# Design review: a minibinder against a phage head closure protein

The binder covers a patch of strands and loops on a phage head closure protein from Anaerotignum. This surface takes in the target's N-terminus and mixes aromatic side chains with acidic ones.

Target sequence: MYNDVVTLLAEKTVRDEVGTKQTFYEEREVFAEELPINQSEFFKCRETGLRPALCLRIPYGEYEQEEVLRFGGRLYSVYRFRNGFHHTELYCEARSGLYEHKG

Starting binder sequence: MDLISRRARDYYLEVVGLSPDELRALGLSLNAPDIDRPGVQAQAFFVGYDYAKRRYPGLSEKDIARFARIFAKEFVAEVRRRRAAQ

In silico complex, binder last:
Amino acid sequence: MYNDVVTLLAEKTVRDEVGTKQTFYEEREVFAEELPINQSEFFKCRETGLRPALCLRIPYGEYEQEEVLRFGGRLYSVYRFRNGFHHTELYCEARSGLYEHKG
Amino acid sequence: MDLISRRARDYYLEVVGLSPDELRALGLSLNAPDIDRPGVQAQAFFVGYDYAKRRYPGLSEKDIARFARIFAKEFVAEVRRRRAAQ
């Protein structure tokens, strides 16, 4: 049941009048449903050091491969997604800020 | 106005003209007291989504979602207007 909203954050980069790179995020709200994270996801992530913290589904066609989202007032990084027939599943780990390590 | 927006608004105009029984069959109400809950708004989104998928089978999934978003926005705004007018 789609009882929630998620904000997808798309990183945009422009150059100002003196050539300095300016980064900002464009936000877009989409309907969402929180899903339980199953044990197989924790197993898959063990080798990479990822810690699954959130699994969402959003309507198929809404996801534009944003790397960052806000849900429940908290920031997350999307580390993988999977398209289904009617939805896209987003698998996320907790994120402390927008300029968290990108490595 | 682009074609997706026009088509979505045309469907919205059709839907708001339906009888209460026809609206209920779609899971919609023009008098929904809980219209501000995301789940209620999502029902309108998927009404538009499923219609666009059937009616315009050549649309991409992105365009179907955009149709649904526009339809739901118009429907929710109409319910809010009716509530405010009471």

The 86-residue starting binder, which serves as the first lead, lays helix 3 across target Tyr2, Phe31 and Pro59, while helix 4 meets the target loop from Tyr60 to Glu64. All structures and binding changes here come from computational prediction, and none is measured. Replacements always refer to the binder.

Mutant 1. Where Lys53Phe is made, predicted affinity drops sharply. Binder Lys53, on helix 3, rests against target Phe85. A ring might seem a natural partner there, but the mutant cannot be placed reliably on the target, so contacts do not explain the loss.

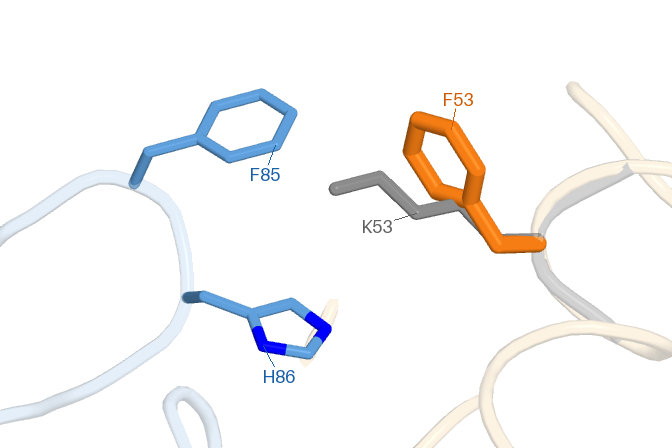
Lys53Phe overlaid on the lead's pose, with the old side chain gray, the new one orange, and target Phe85 and His86 blue. Each close-up shows one of several predicted models, with close polar atoms joined by dashes; some don't hold up in repeat predictions, and the text doesn't count them.

Mutant 2. Of the current lead and the Lys62His mutant, the better predicted binder is the lead, by far. Binder Lys62, on helix 4, forms a salt bridge with target Glu64, whereas the mutant's binding mode is uncertain. Histidine, shorter and mostly neutral, probably cannot sustain that pairing.

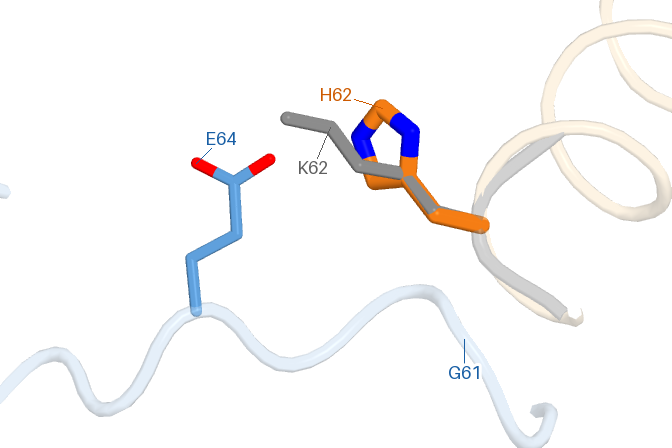
Lys62His overlaid on the lead's pose, with target Gly61 and Glu64.

Mutant 3. Following Phe46Leu, predicted affinity increases over the current lead. On helix 3, the phenylalanine touches target Tyr2 and Pro59, while leucine keeps only Tyr2. The smaller hydrophobic side chain may let the helix settle more comfortably, though no added contact accounts for the gain. This mutant becomes the lead.

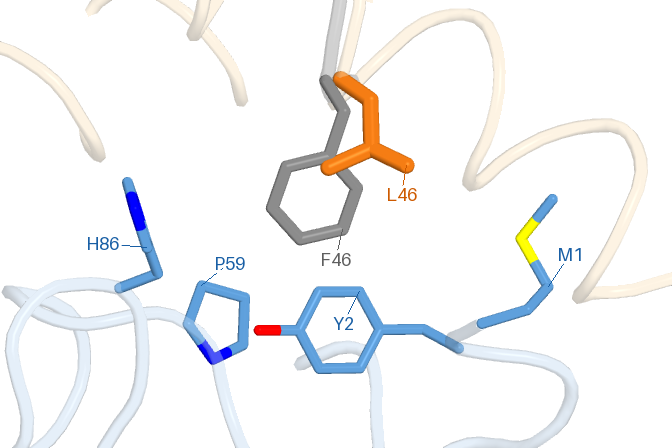
Phe46Leu with target Met1, Tyr2, Pro59 and His86.

Mutant 4. Under Leu46Tyr, interaction with the target is expected to be strongly disfavoured. Binder Leu46 lies against target Tyr2, and with tyrosine no dependable complex emerges. Since phenylalanine also trails leucine, the site may be tight for a ring, and tighter still for one bearing a hydroxyl.

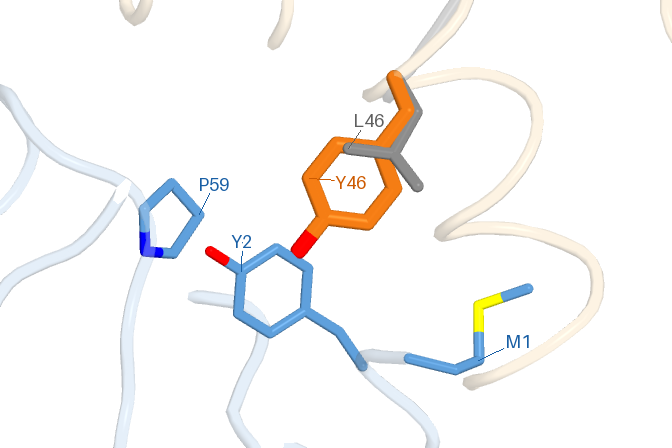
Leu46Tyr overlaid on the lead's pose, with target Met1, Tyr2 and Pro59.

Mutant 5. Set against the current lead, Lys62Arg is about equal in modelled binding. Arginine preserves the salt bridge to target Glu64. Together with the histidine result, this suggests that the position needs a positive charge on a long side chain. The lead keeps lysine.

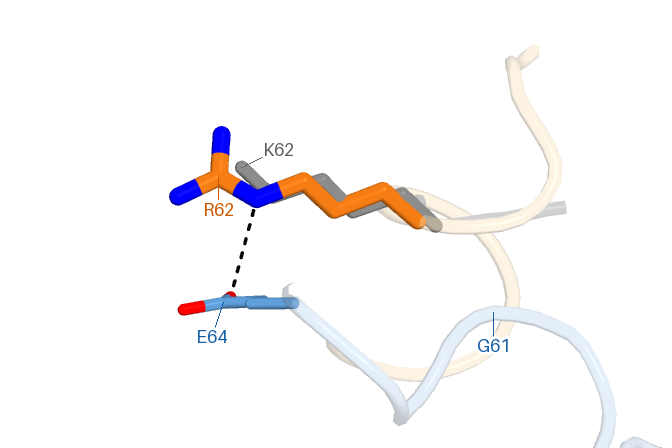
Lys62Arg with target Gly61 and Glu64.

Mutant 6. Where Asp63Asn is made, computed affinity falls steeply. Neither side chain at this helix 4 position touches the target consistently, so interface contacts offer no explanation. The charge may matter within the binder itself.

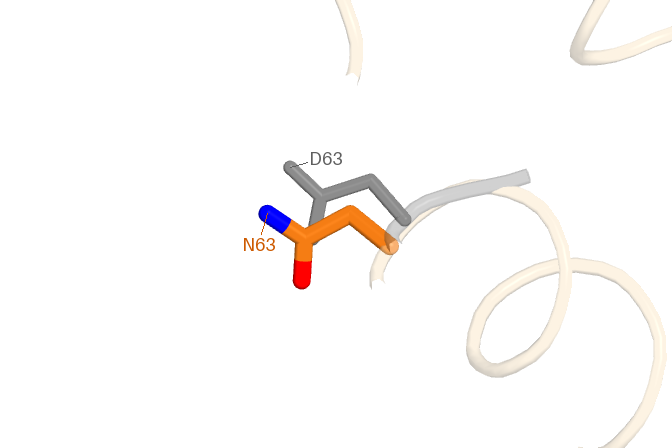
Asp63Asn, with no target residue near enough to draw.

Mutant 7. Between the current lead and Ala42Arg, the lead is predicted to bind much better. Binder Ala42, on helix 3, tucks its methyl group against target Tyr2 and Phe31. The mutant has no trustworthy placement, plausibly because a long, charged side chain cannot fit where the helix approaches these rings.

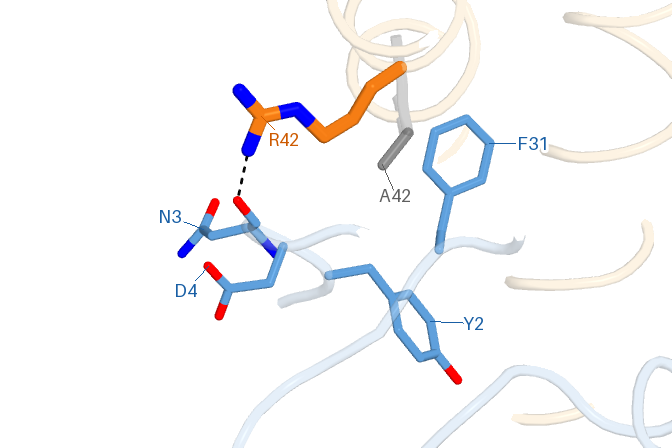
Ala42Arg with target Tyr2, Asn3, Asp4 and Phe31.

Mutant 8. Following Ala42Leu, modelled affinity decreases greatly relative to the current lead. Leucine could suit target Tyr2 and Phe31 chemically, yet the alanine's packing gives way to an uncertain complex. With both a charged and a hydrophobic replacement faring badly, size is the likely constraint.

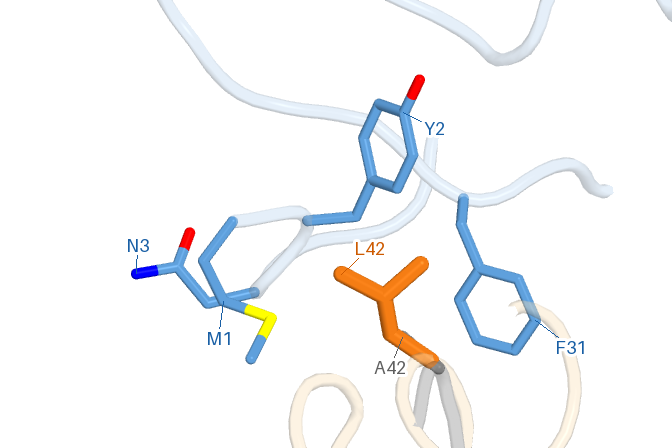
Ala42Leu overlaid on the lead's pose, with target Met1, Tyr2, Asn3 and Phe31.

Mutant 9. Under Phe45Tyr + Lys53Phe, interaction with the target is predicted to be favoured. Binder Tyr45, on helix 3, retains the ring packing against target Phe31 and Pro59, and now also touches and hydrogen-bonds to target Glu62. Binder Lys53 only grazes target Phe85 and His86 in the current lead, whereas its replacement packs against that histidine, as binder Tyr49 now does too.

Lys53Phe alone does badly in the starting design, so its effect appears to depend on its surroundings. Neither replacement is tested singly alongside binder Leu46, so neither can take the credit. Both are carried forward.

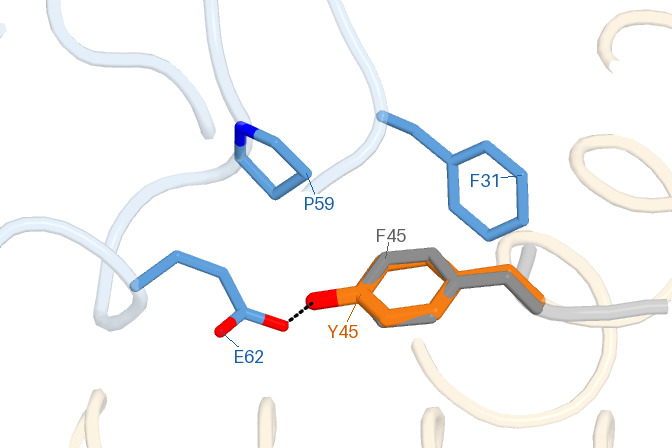
Phe45Tyr with target Phe31, Pro59 and Glu62.

Mutant 10. Ala42Leu is set against the new lead, and its computed binding is far inferior. The alanine still sits against target Tyr2 and Phe31, and leucine again leaves the binder without a well-defined position. The changes further along helix 3 seem to open no room here.

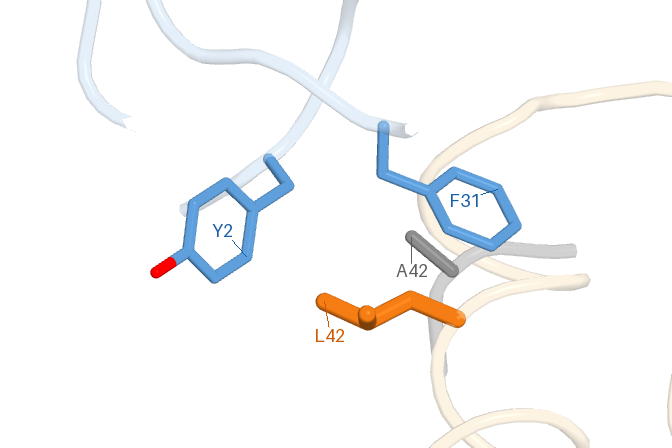
Ala42Leu with target Tyr2 and Phe31.

Mutant 11. Where Leu46Met + Asp50Gln is made, predicted affinity is essentially preserved. Binder Leu46 touches target Met1 and Tyr2 in this lead, and methionine retains Tyr2. A helical turn away, binder Asp50 just brushes target His86, while glutamine makes no lasting contact. Both replacements look tolerable, although their effects could cancel. Neither is kept.

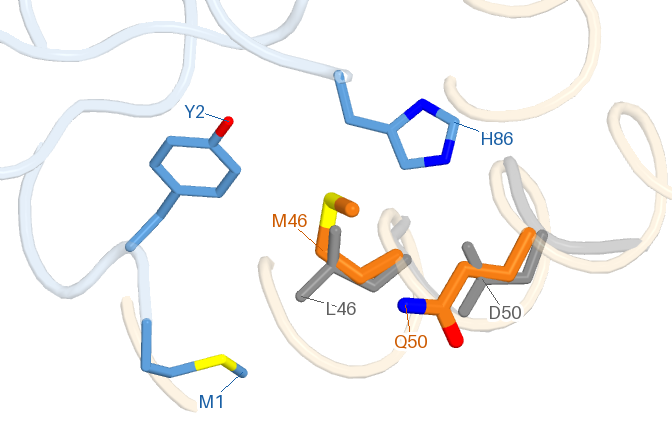
Leu46Met + Asp50Gln with target Met1, Tyr2 and His86.

Mutant 12. Of the current lead and Pro38Lys, the lead is by far the stronger binder in the model. Binder Pro38, early in helix 3, sets its ring against target Asp4 and Val5. Lysine could in principle pair with that aspartate, but no credible bound arrangement results. Compact shape may count for more here than complementary charge.

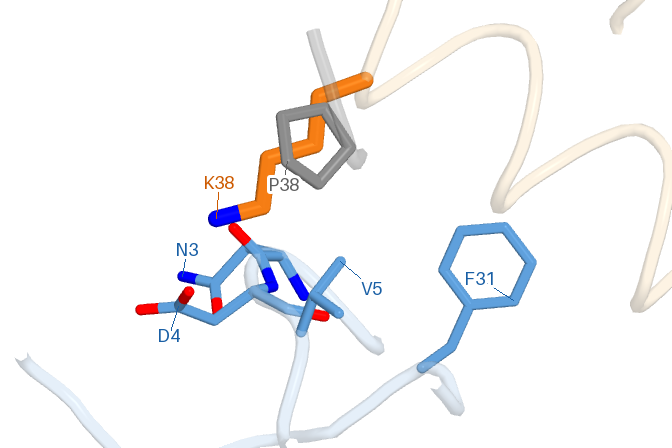
Pro38Lys overlaid on the lead's pose, with target Asn3, Asp4, Val5 and Phe31.

Mutant 13. Following Ala72Arg, expected affinity decreases sharply from that of the current lead. Binder Ala72, on helix 4, has no persistent target contact, and the mutant's placement is unreliable, so the cause is unclear. Arginine might crowd the binder's own helices or the edge of the interface.

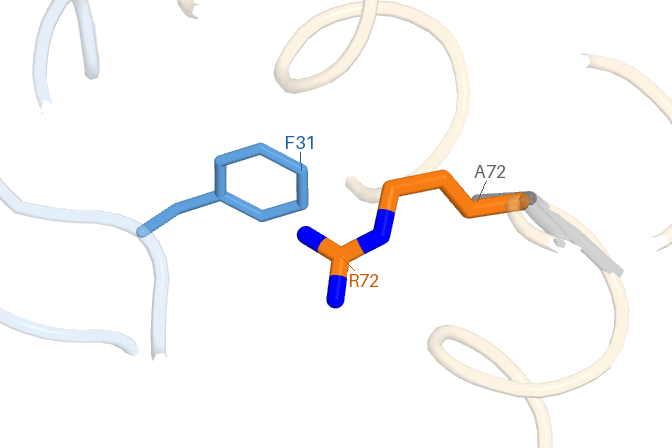
Ala72Arg overlaid on the lead's pose, with target Phe31.

Mutant 14. Under Glu61Pro, modelled interaction with the target is favoured. The glutamate lies against target Tyr60 and Gly61, and proline keeps Tyr60. Further along helix 4, binder Arg69 gains a hydrogen bond to the backbone of target Glu29. Proline often suits a helix's first turn and may adjust how this one sits; removing a negative charge near an acidic loop could also help. This mutant becomes the lead.

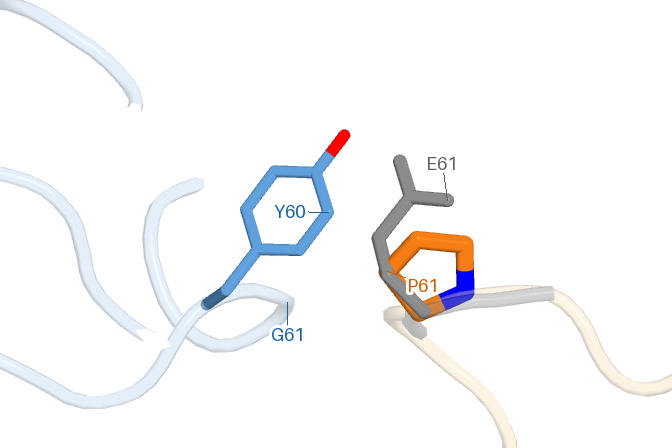
Glu61Pro with target Tyr60 and Gly61.

Mutant 15. Compared with the current lead, Ala65His is far inferior in predicted binding. Binder Ala65 brings helix 4 close against target Gly61 and Glu62. The mutant yields no convincing complex, probably because an imidazole ring needs more space than this loop leaves.

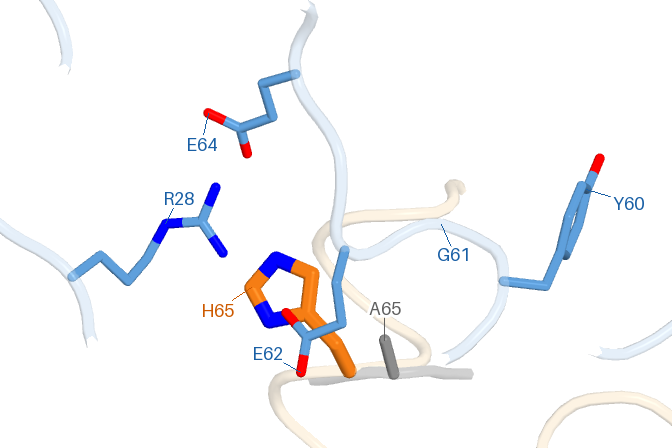
Ala65His with target Arg28, Tyr60, Gly61, Glu62 and Glu64.

Mutant 16. Where Pro38Leu is made, computed affinity declines. Leucine meets target Asp4 and Val5 just as proline does, so the contacts alone do not explain the loss. The penalty is milder than with lysine in the previous lead, suggesting that a nonpolar side chain helps and that proline's compact, rigid ring helps further.

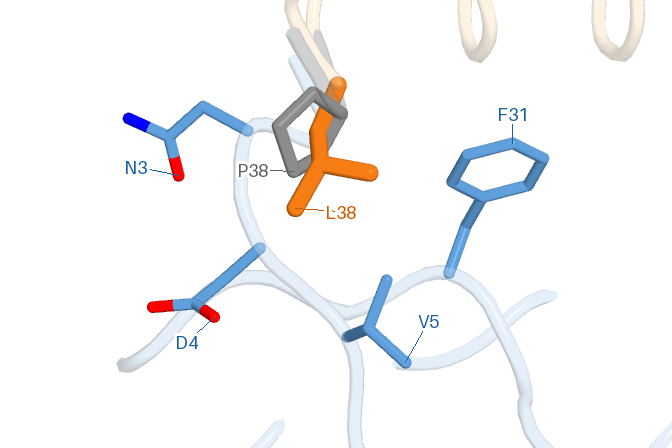
Pro38Leu with target Asn3, Asp4, Val5 and Phe31.

Mutant 17. Of the current lead and Tyr51Leu, neither is predicted to be the clearly better binder. Neither side chain at this helix 3 position engages the target steadily, which fits the neutral result. The lead keeps tyrosine.

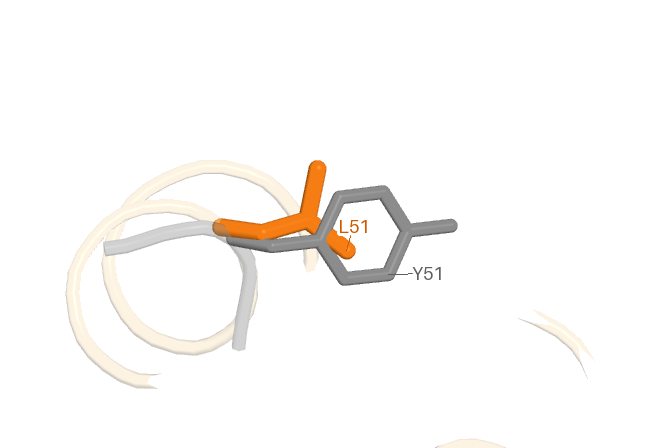
Tyr51Leu, with no target residue near enough to draw.

The best design overall is mutant 14, which carries Phe45Tyr + Phe46Leu + Lys53Phe + Glu61Pro. Its interface is modelled with confidence, and it is predicted to bind far better than the start.

Final binder sequence: MDLISRRARDYYLEVVGLSPDELRALGLSLNAPDIDRPGVQAQAYLVGYDYAFRRYPGLSPKDIARFARIFAKEFVAEVRRRRAAQ

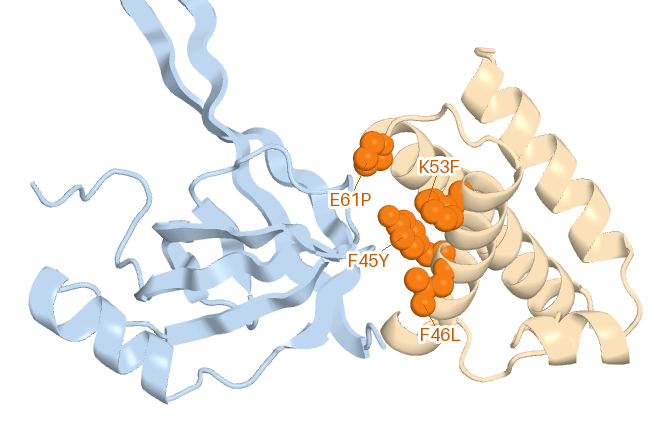
The final complex, with the target pale blue, the binder pale orange, and side chains that differ from the start as orange spheres.

On binder helix 3, the predictions favour proline at 38 against target Asp4 and Val5, and alanine at 42 against target Tyr2 and Phe31. Binder position 46 does best with leucine, or possibly methionine, against target Tyr2. Binder Tyr45 and Phe53 are favoured as a pair, the first spanning target Phe31, Pro59 and Glu62 and the second meeting target His86. Binder Gln41 rests on target Phe31 and binder Tyr49 hydrogen-bonds to the backbone of target Tyr60, though alternatives to both are untested.

On binder helix 4, the predictions favour proline at 61 against target Tyr60, lysine or arginine at 62 for target Glu64, and alanine at 65 against target Gly61 and Glu62. Binder Arg69, never varied, pairs with target Glu62 and reaches the backbone of target Glu29, despite the like charge of nearby target Arg28. Across the binder, the predictions argue against bulky side chains at 42 and 65, aromatic rings at 46, lysine or leucine at 38, histidine at 62, asparagine at 63 and arginine at 72.